Minibinder mutations against an Alteromonadales [ribosomal protein bS18]-alanine N-acetyltransferase

Target sequence: MCSDLKTSLSPLSVMDVPMMLNIEQQAHSHPWSRALLTSNFGGLYRNLGLWQDDRLLAYIILRVVAGEAELINIAVTPEQQGKGLGTQLMRVMLEMADEQQWQQILLEVRESNVSAQKLYLRFEFEQIDRRKGYYPCDKKGREDALIMQRFC

Starting binder, 74 residues: MSLEERFEEKYADFLREDPDARDFLRSAVRLLEQGRLREVYDRQRAFRRQADDRAARILQLFDDLIERYFRERQ

Predicted starting complex, target first:
Amino acid sequence: MCSDLKTSLSPLSVMDVPMMLNIEQQAHSHPWSRALLTSNFGGLYRNLGLWQDDRLLAYIILRVVAGEAELINIAVTPEQQGKGLGTQLMRVMLEMADEQQWQQILLEVRESNVSAQKLYLRFEFEQIDRRKGYYPCDKKGREDALIMQRFC
Amino acid sequence: MSLEERFEEKYADFLREDPDARDFLRSAVRLLEQGRLREVYDRQRAFRRQADDRAARILQLFDDLIERYFRERQ
């Protein structure tokens, strides 16, 4: 007999970057490089992973300076998408915001990423700006970014 | 012994070889000293979007700068 496996939440370290990169490359149309992922560690960051046993299923990269937080990146491995892991990470982020008394959370999202936009709207983020041509889109075009904010 | 001077001494060799990185970091330091934090974030995010390995190193150096700025409280 086996007990049911469940996800566990833990802080990420730079040692987890290879697993994060694997998810990043599968989950996003314009994935970050290993170097860019690695650059998001240090005392300003509150990076968390959702794990099942030794397998990383999802992660969130948060950067906080003087009570001003940014949701830098959130990713869920493709086979686990649509199963509430993104929602779970958003809840954990908001619990942390309350515990640490953040004033607001900002994020940028591609205008084409409707799934992420819906998630952020459910968590009371509001669009406050649009940046024309902010993201590169393959080698030829550019795509607008939506800037979204949540007060805490 | 200014924040900018200490940062430039620590990373002098790298900044000498990369004038664009040096200009980026100097402008960010000026904005930090003026308390214009939102503009500092905007510049950091724009630089992050260039997304190459050189940029990754510069972003980490800039985070070190930000941490020191708030720790030292002017």

The site combined nonpolar and aromatic target residues (W32, A35, L44, Y45, V65, I72, Y134, Y135) with the charged R63, E70 and E108. The binder faced it with helices 3 and 4. All structures and effects on binding were computed, so they are plausible estimates rather than measurements. Each mutant was made from, and compared with, the best design at that point, called the parent sequence.

1. The Y41F/A56W/I66W mutant was built from the starting sequence and was predicted to be the weaker binder. Binder Y41 had hydrogen-bonded to the backbone of target V65, while A56 lay against target A35 and I66 against target L44 and V65. The mutant could not be placed reliably on the target. Loss of the tyrosine hydroxyl or crowding by either tryptophan may have been responsible.

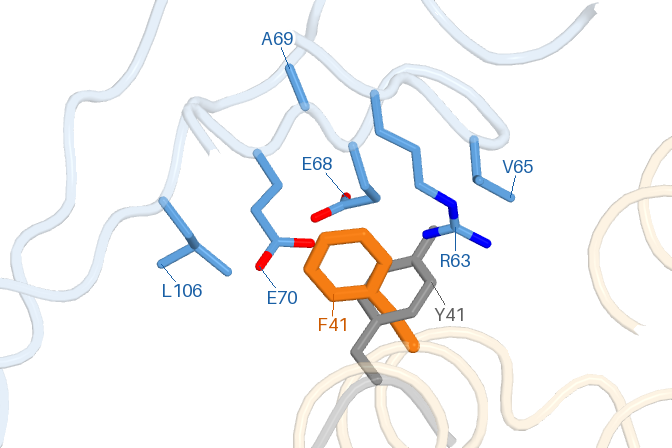
Binder Y41F, with the old side chain in gray, the new one in orange, and target residues including R63, V65 and E70 in blue. Throughout, dashed lines are the polar contacts of just the one model drawn; the description keeps to bonds found in a majority of the models.

2. Relative to the parent sequence, D63A/F70N was predicted to disfavor complex formation. On helix 4, binder D63 had formed a salt bridge with target R63 and a hydrogen bond with target Y45, and F70 had covered target V65 and A66. No dependable binding mode emerged. A charge pair and a hydrophobic cover were removed together, so their costs could not be separated.

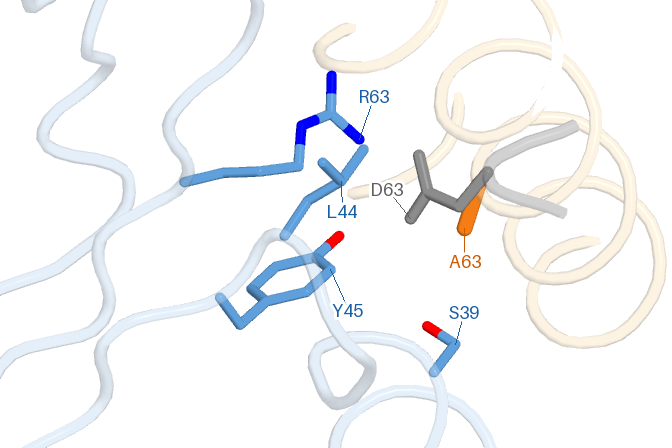
Binder D63A with target S39, L44, Y45 and R63.

3. As a result of R48L, predicted affinity decreased. Binder R48, on helix 3, had rested against target W32 and I72, close to the like charge of target R63. Leucine removed that potential repulsion, yet the position of the binder became uncertain. The reach or polar tip of arginine presumably mattered more than the unfavorable charge.

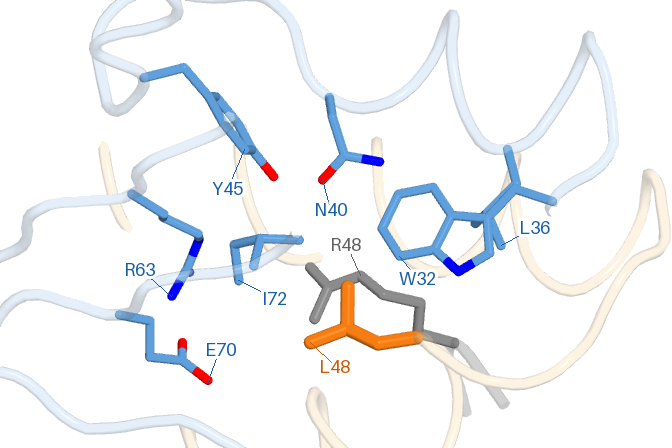
Binder R48L among target W32, L36, R63 and I72.

4. The affinity prediction for Q60F/D63V was a decline from the parent sequence. Binder Q60 had sat against target S39, and D63 had bonded to target Y45 and R63. No convincing complex was obtained. Placing hydrophobic side chains opposite these polar groups may have left them without partners.

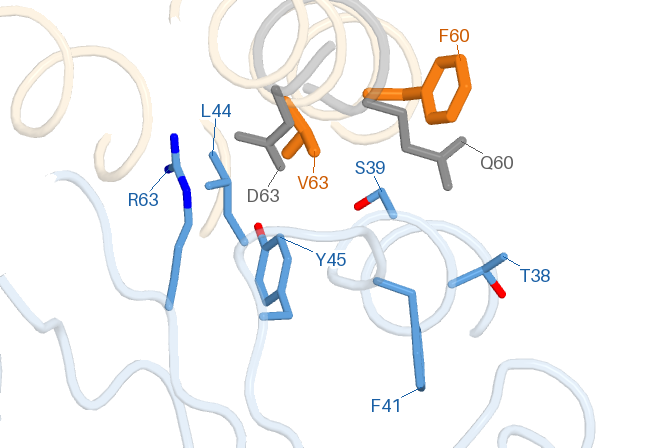
Binder Q60F and D63V with target S39, L44, Y45 and R63.

5. A51N was tried, and modelled binding rose. In the loop between helices 3 and 4, binder A51 had only grazed target S33 and L36. Asparagine hydrogen-bonded to the backbone of target P31 and S33 and to the S33 side chain, and packed against target W32 and L36. An amide both donates and accepts hydrogen bonds, which probably suited this target loop. Elsewhere, binder Y41 gained contact with target E70, while binder R49 lost its salt bridge to target E108 and binder D53 left target A35. A51N was carried forward.

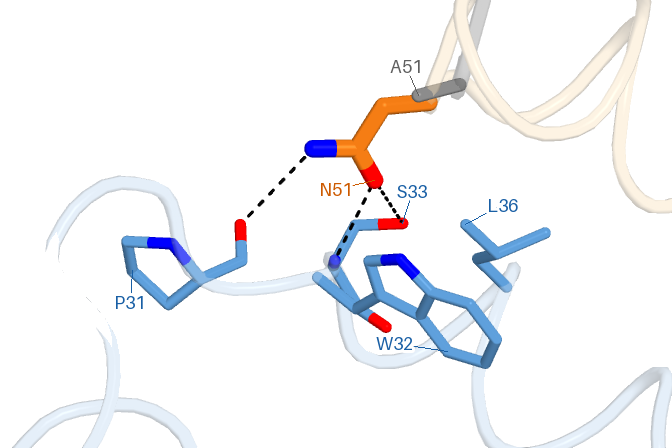
Binder A51N with target P31, W32, S33 and L36.

6. The binder carrying R16A/S27E/D63A was predicted to underperform the parent sequence by a wide margin. Binder R16 and S27, on helices 1 and 2, had no lasting target contacts, so only D63A removed direct interactions, including those with target Y45 and R63. The mutant had no trustworthy placement, and indirect effects of the other two mutations remained possible.

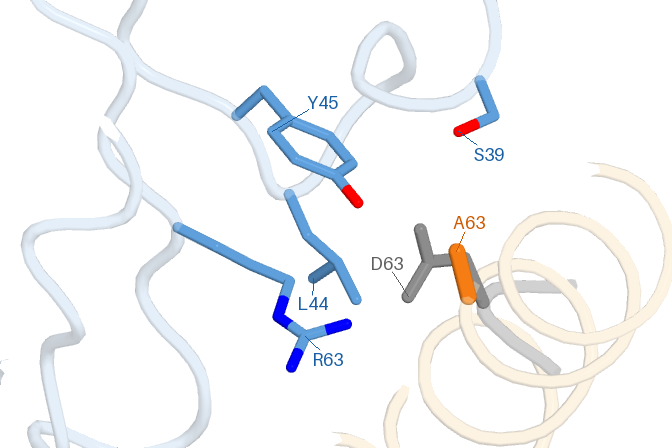
Binder D63A near target L44, Y45 and R63.

7. The R49K/D63G mutant was computed to be a far weaker binder than the parent sequence. Binder R49, on helix 3, had packed against target Y134 and Y135 and hydrogen-bonded to both the backbone and side chain of Y134. Lysine offers fewer hydrogen-bonding directions, while glycine at 63 removed the carboxylate and may have loosened helix 4. With the complex unresolved, neither explanation could be checked.

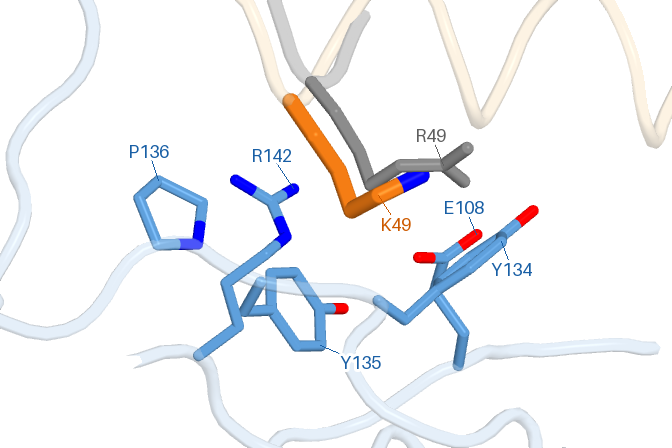
Binder R49K with target E108, Y134, Y135 and P136.

8. Relative to the parent sequence, R49V/D63V seemed in the model to strongly disfavor complex formation. Valine side chains could not reproduce the bonds from binder R49 to target Y134, or from D63 to target Y45 and R63. Beta-branched residues are also poor helix formers, which may have added to the loss. The bound arrangement was uncertain.

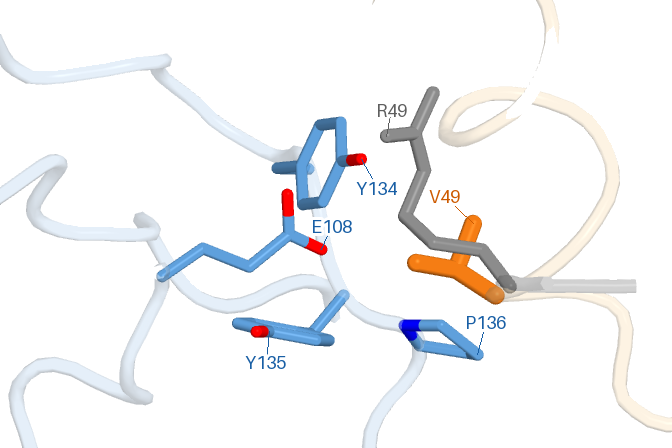
Binder R49V near target E108, Y134 and Y135.

9. As a result of R48I/D63Y, expected affinity decreased sharply. Isoleucine shortened the binder side chain that had reached target W32 and I72, and tyrosine put a bulky neutral ring where aspartate had paired with target R63. No reliable complex was found. The result agreed with R48L, although either mutation could have dominated.

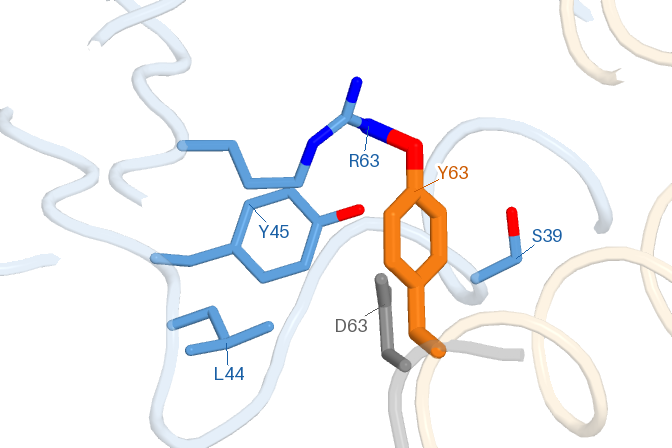
Binder D63Y with target S39, L44, Y45 and R63.

10. The affinity prediction for R6E/A55G was an improvement over the parent sequence. Neither binder position, on helices 1 and 4 respectively, held a persistent target contact before or after. Binder R48 gained packing against target L36, while binder Y41 lost its hydrogen bond to target V65 and its contact with target E70. These shifts did not clearly explain the gain. Both mutations were kept.

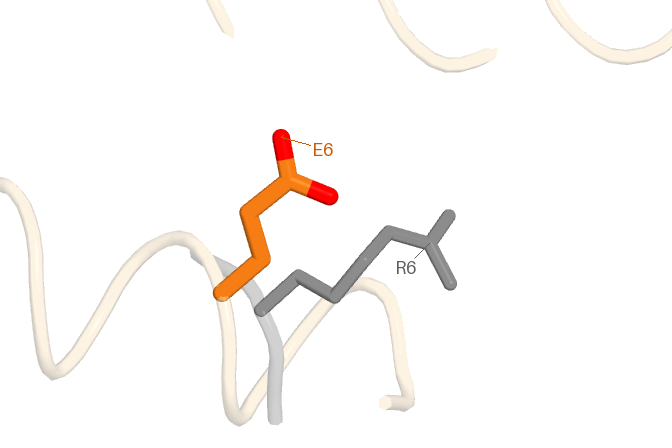
Binder R6E, with no target residue near enough to be drawn.

11. D63S was tried, and modelled binding dropped steeply. Serine kept the hydrogen bond to target Y45 but lost the salt bridge with target R63 and the packing against target L44 and Y45. Binder Q60 also left target S39, and binder R49 came near the like charge of target R142. This single mutation suggested that, in this parent sequence, the hydrogen bond alone could not replace the charge and packing of aspartate.

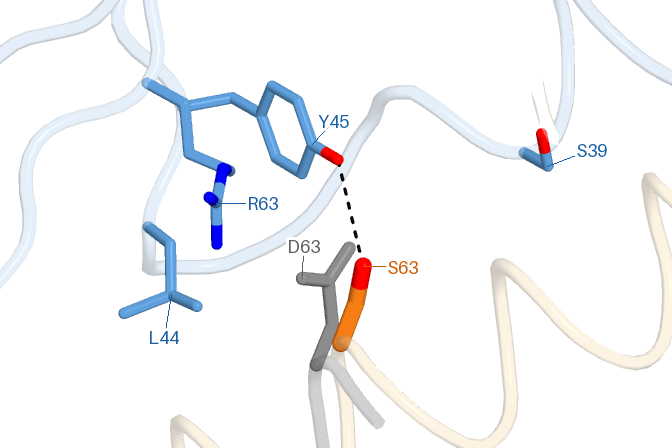
Binder D63S with target S39, L44, Y45 and R63.

12. The binder carrying Q44D underperformed the parent sequence in predicted binding. On helix 3, binder Q44 had hydrogen-bonded to target R63. Aspartate made this a salt bridge but also lay near the negative target E70, and binder R45 came close to the positive target R131. Repulsion may have outweighed the new charge pair, making a neutral amide the better fit for this patch of mixed charge.

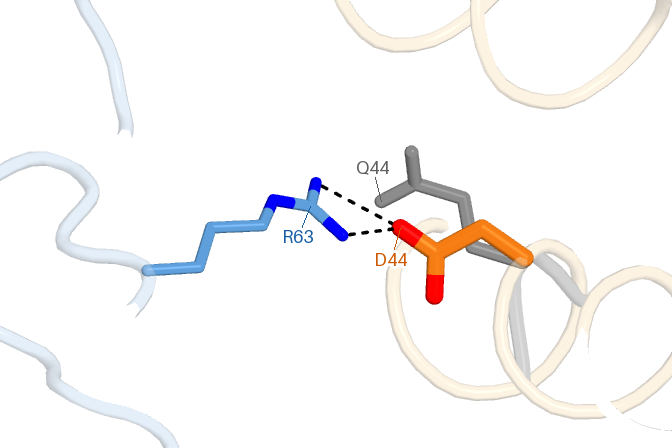
Binder Q44D with target R63.

13. The R38G/R43I/L59V mutant was built from the parent sequence and was predicted to be the stronger binder. On helix 3, R38G removed a marginal contact with target Q104 and L106, and position 43 had no regular target partner in either form. On helix 4, binder L59 had brushed target L36, S39 and N40, whereas valine brushed target S39 and Y45. Binder R48 gained a hydrogen bond to target Y45. Less bulk or less positive charge may have helped the helices settle, but no single mutation could be credited. All three were carried forward.

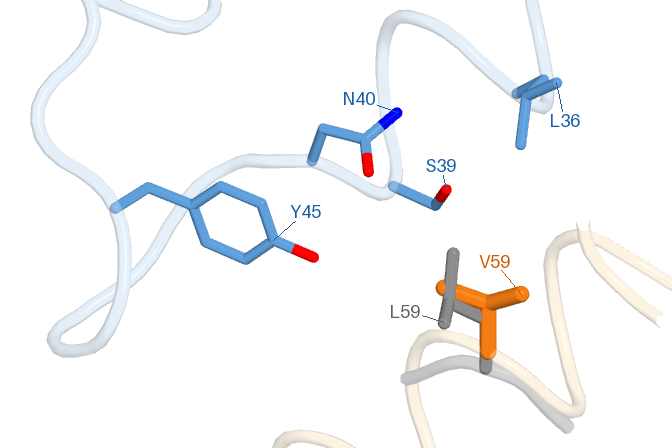
Binder L59V with target L36, S39, N40 and Y45.

14. Relative to the parent sequence, Y41L/N51A was predicted to disfavor complex formation. Binder Y41 had packed against target R63 and V65, whereas leucine only just reached R63. Alanine at 51 gave up the hydrogen bonds to target P31 and S33. New contacts from binder L37, R45 and R48 to target V65, E70 and N40, respectively, did not compensate. Given mutant 5, the loss of asparagine was the likelier cause.

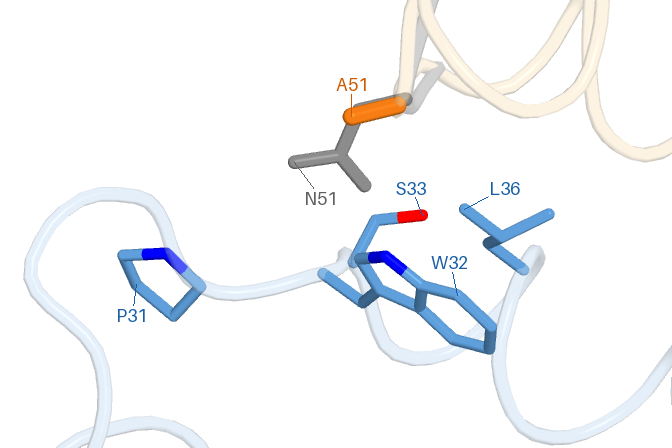
Binder N51A with target P31, W32, S33 and L36.

15. As a result of Y41L/D63A, predicted affinity increased. Binder L41 packed against target R63, and binder L37 took up contact with target V65. Alanine at 63 lost the salt bridge and hydrogen bond and only skimmed target L44 and Y45. Binder R48 switched its hydrogen bond from target Y45 to N40, and binder R45 approached the like charge of target R63. Every earlier mutant lacking D63 had fared worse, so repacking around L41, or the mutations accumulated by then, may have made the aspartate dispensable. Both mutations were kept.

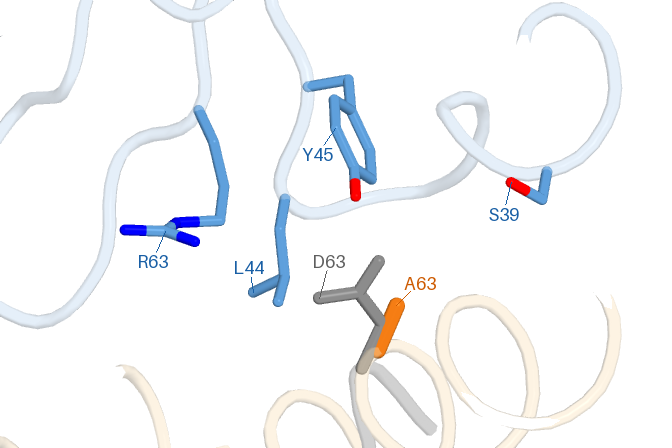
Binder D63A beside target S39, L44, Y45 and R63.

16. The affinity prediction for R48W/R49V was a large decline from the parent sequence. Tryptophan retained packing against target L36 and I72 but lost the contact with target W32 and the hydrogen bond to target N40. Valine still lay against target Y134 and Y135, without the hydrogen bonds, and binder R45 drew near target R131. Nonpolar packing alone apparently could not stand in for this pair of arginines.

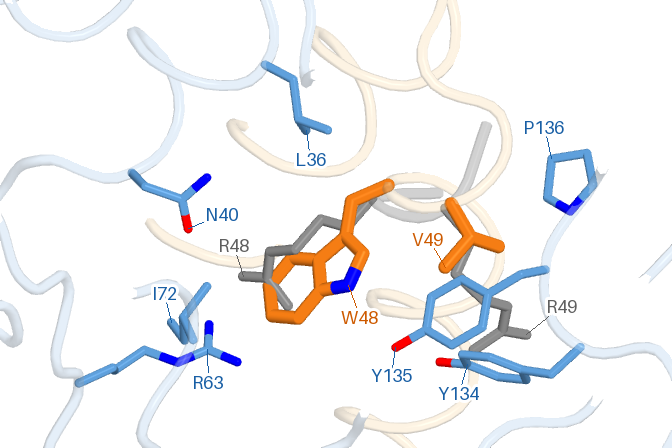
Binder R48W and R49V with target L36, N40, I72, Y134 and Y135.

17. Y69F/F70E was tried, and modelled binding held about steady. Binder position 69 made no sustained target contact with either ring. Glutamate at 70 lost target A66 but still lay against target V65, perhaps through its methylene groups, which suggested that an aromatic ring was not essential there. The parent sequence was retained.

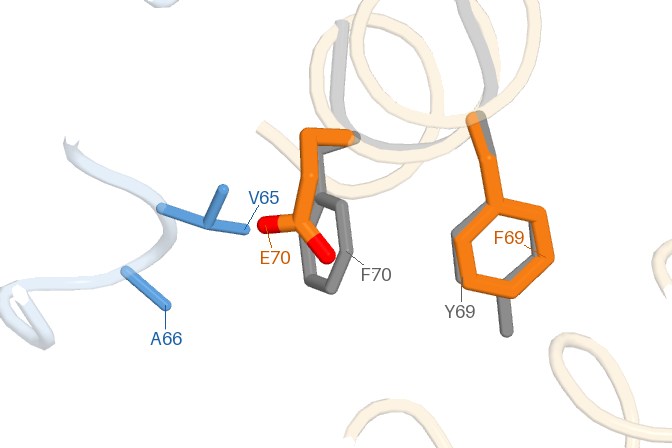
Binder Y69F and F70E with target V65 and A66.

18. The binder carrying A56H fell far short of the parent sequence in predicted binding. On helix 4, binder A56 had sat directly against target A35, and with histidine no credible docking was obtained. The gap probably had little room for a ring, consistent with the A56W mutation in mutant 1.

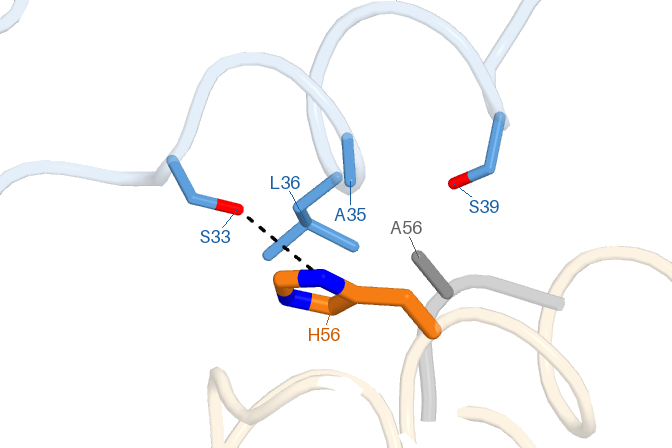
Binder A56H with target S33, A35, L36 and S39.

Mutant 15 was the best design overall and was predicted to bind far better than the start, with a confidently modelled interface. It carried R6E, R38G, Y41L, R43I, A51N, A55G, L59V and D63A.

Final binder: MSLEEEFEEKYADFLREDPDARDFLRSAVRLLEQGRLGEVLDIQRAFRRQNDDRGARIVQLFADLIERYFRERQ

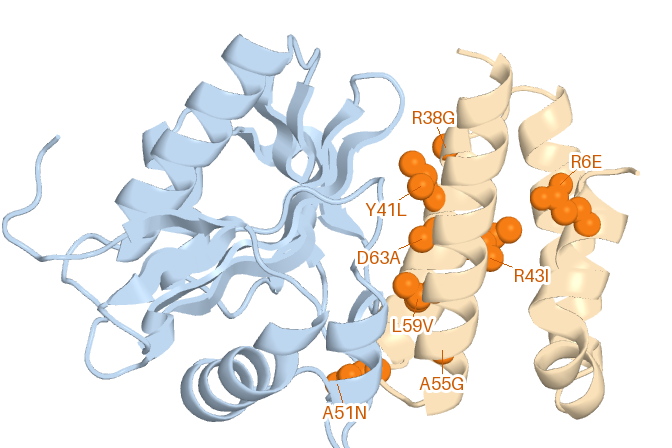
The whole final complex, with the target in pale blue, the binder in pale orange and the side chains that differ from the start as orange spheres.

Against this target, the predictions favored long, polar side chains on binder helix 3. R48 packed against target W32, L36 and I72 while bonding to target N40, and R49 both packed against and bonded to target Y134. Binder R45, which was never mutated, paired with target E70 and E108, and neutral Q44 suited target R63. In the following binder loop, asparagine at 51 engaged the target backbone at P31 and S33 and gave the only gain traced to a single mutation.

Around this center, the favored design had a small alanine at 56 against target A35, V59 and Q60 against target S39, and hydrophobic L37, I66 and F70 around target V65, although position 70 tolerated glutamate alongside Y69F. The predictions argued against rings at binder position 56, aspartate at 44, and hydrophobic replacements for R48 or R49, the latter tested only in combination. Binder position 63 depended on context: aspartate was preferred in the earlier parent sequences, and alanine was favored only in a later one, together with leucine at 41.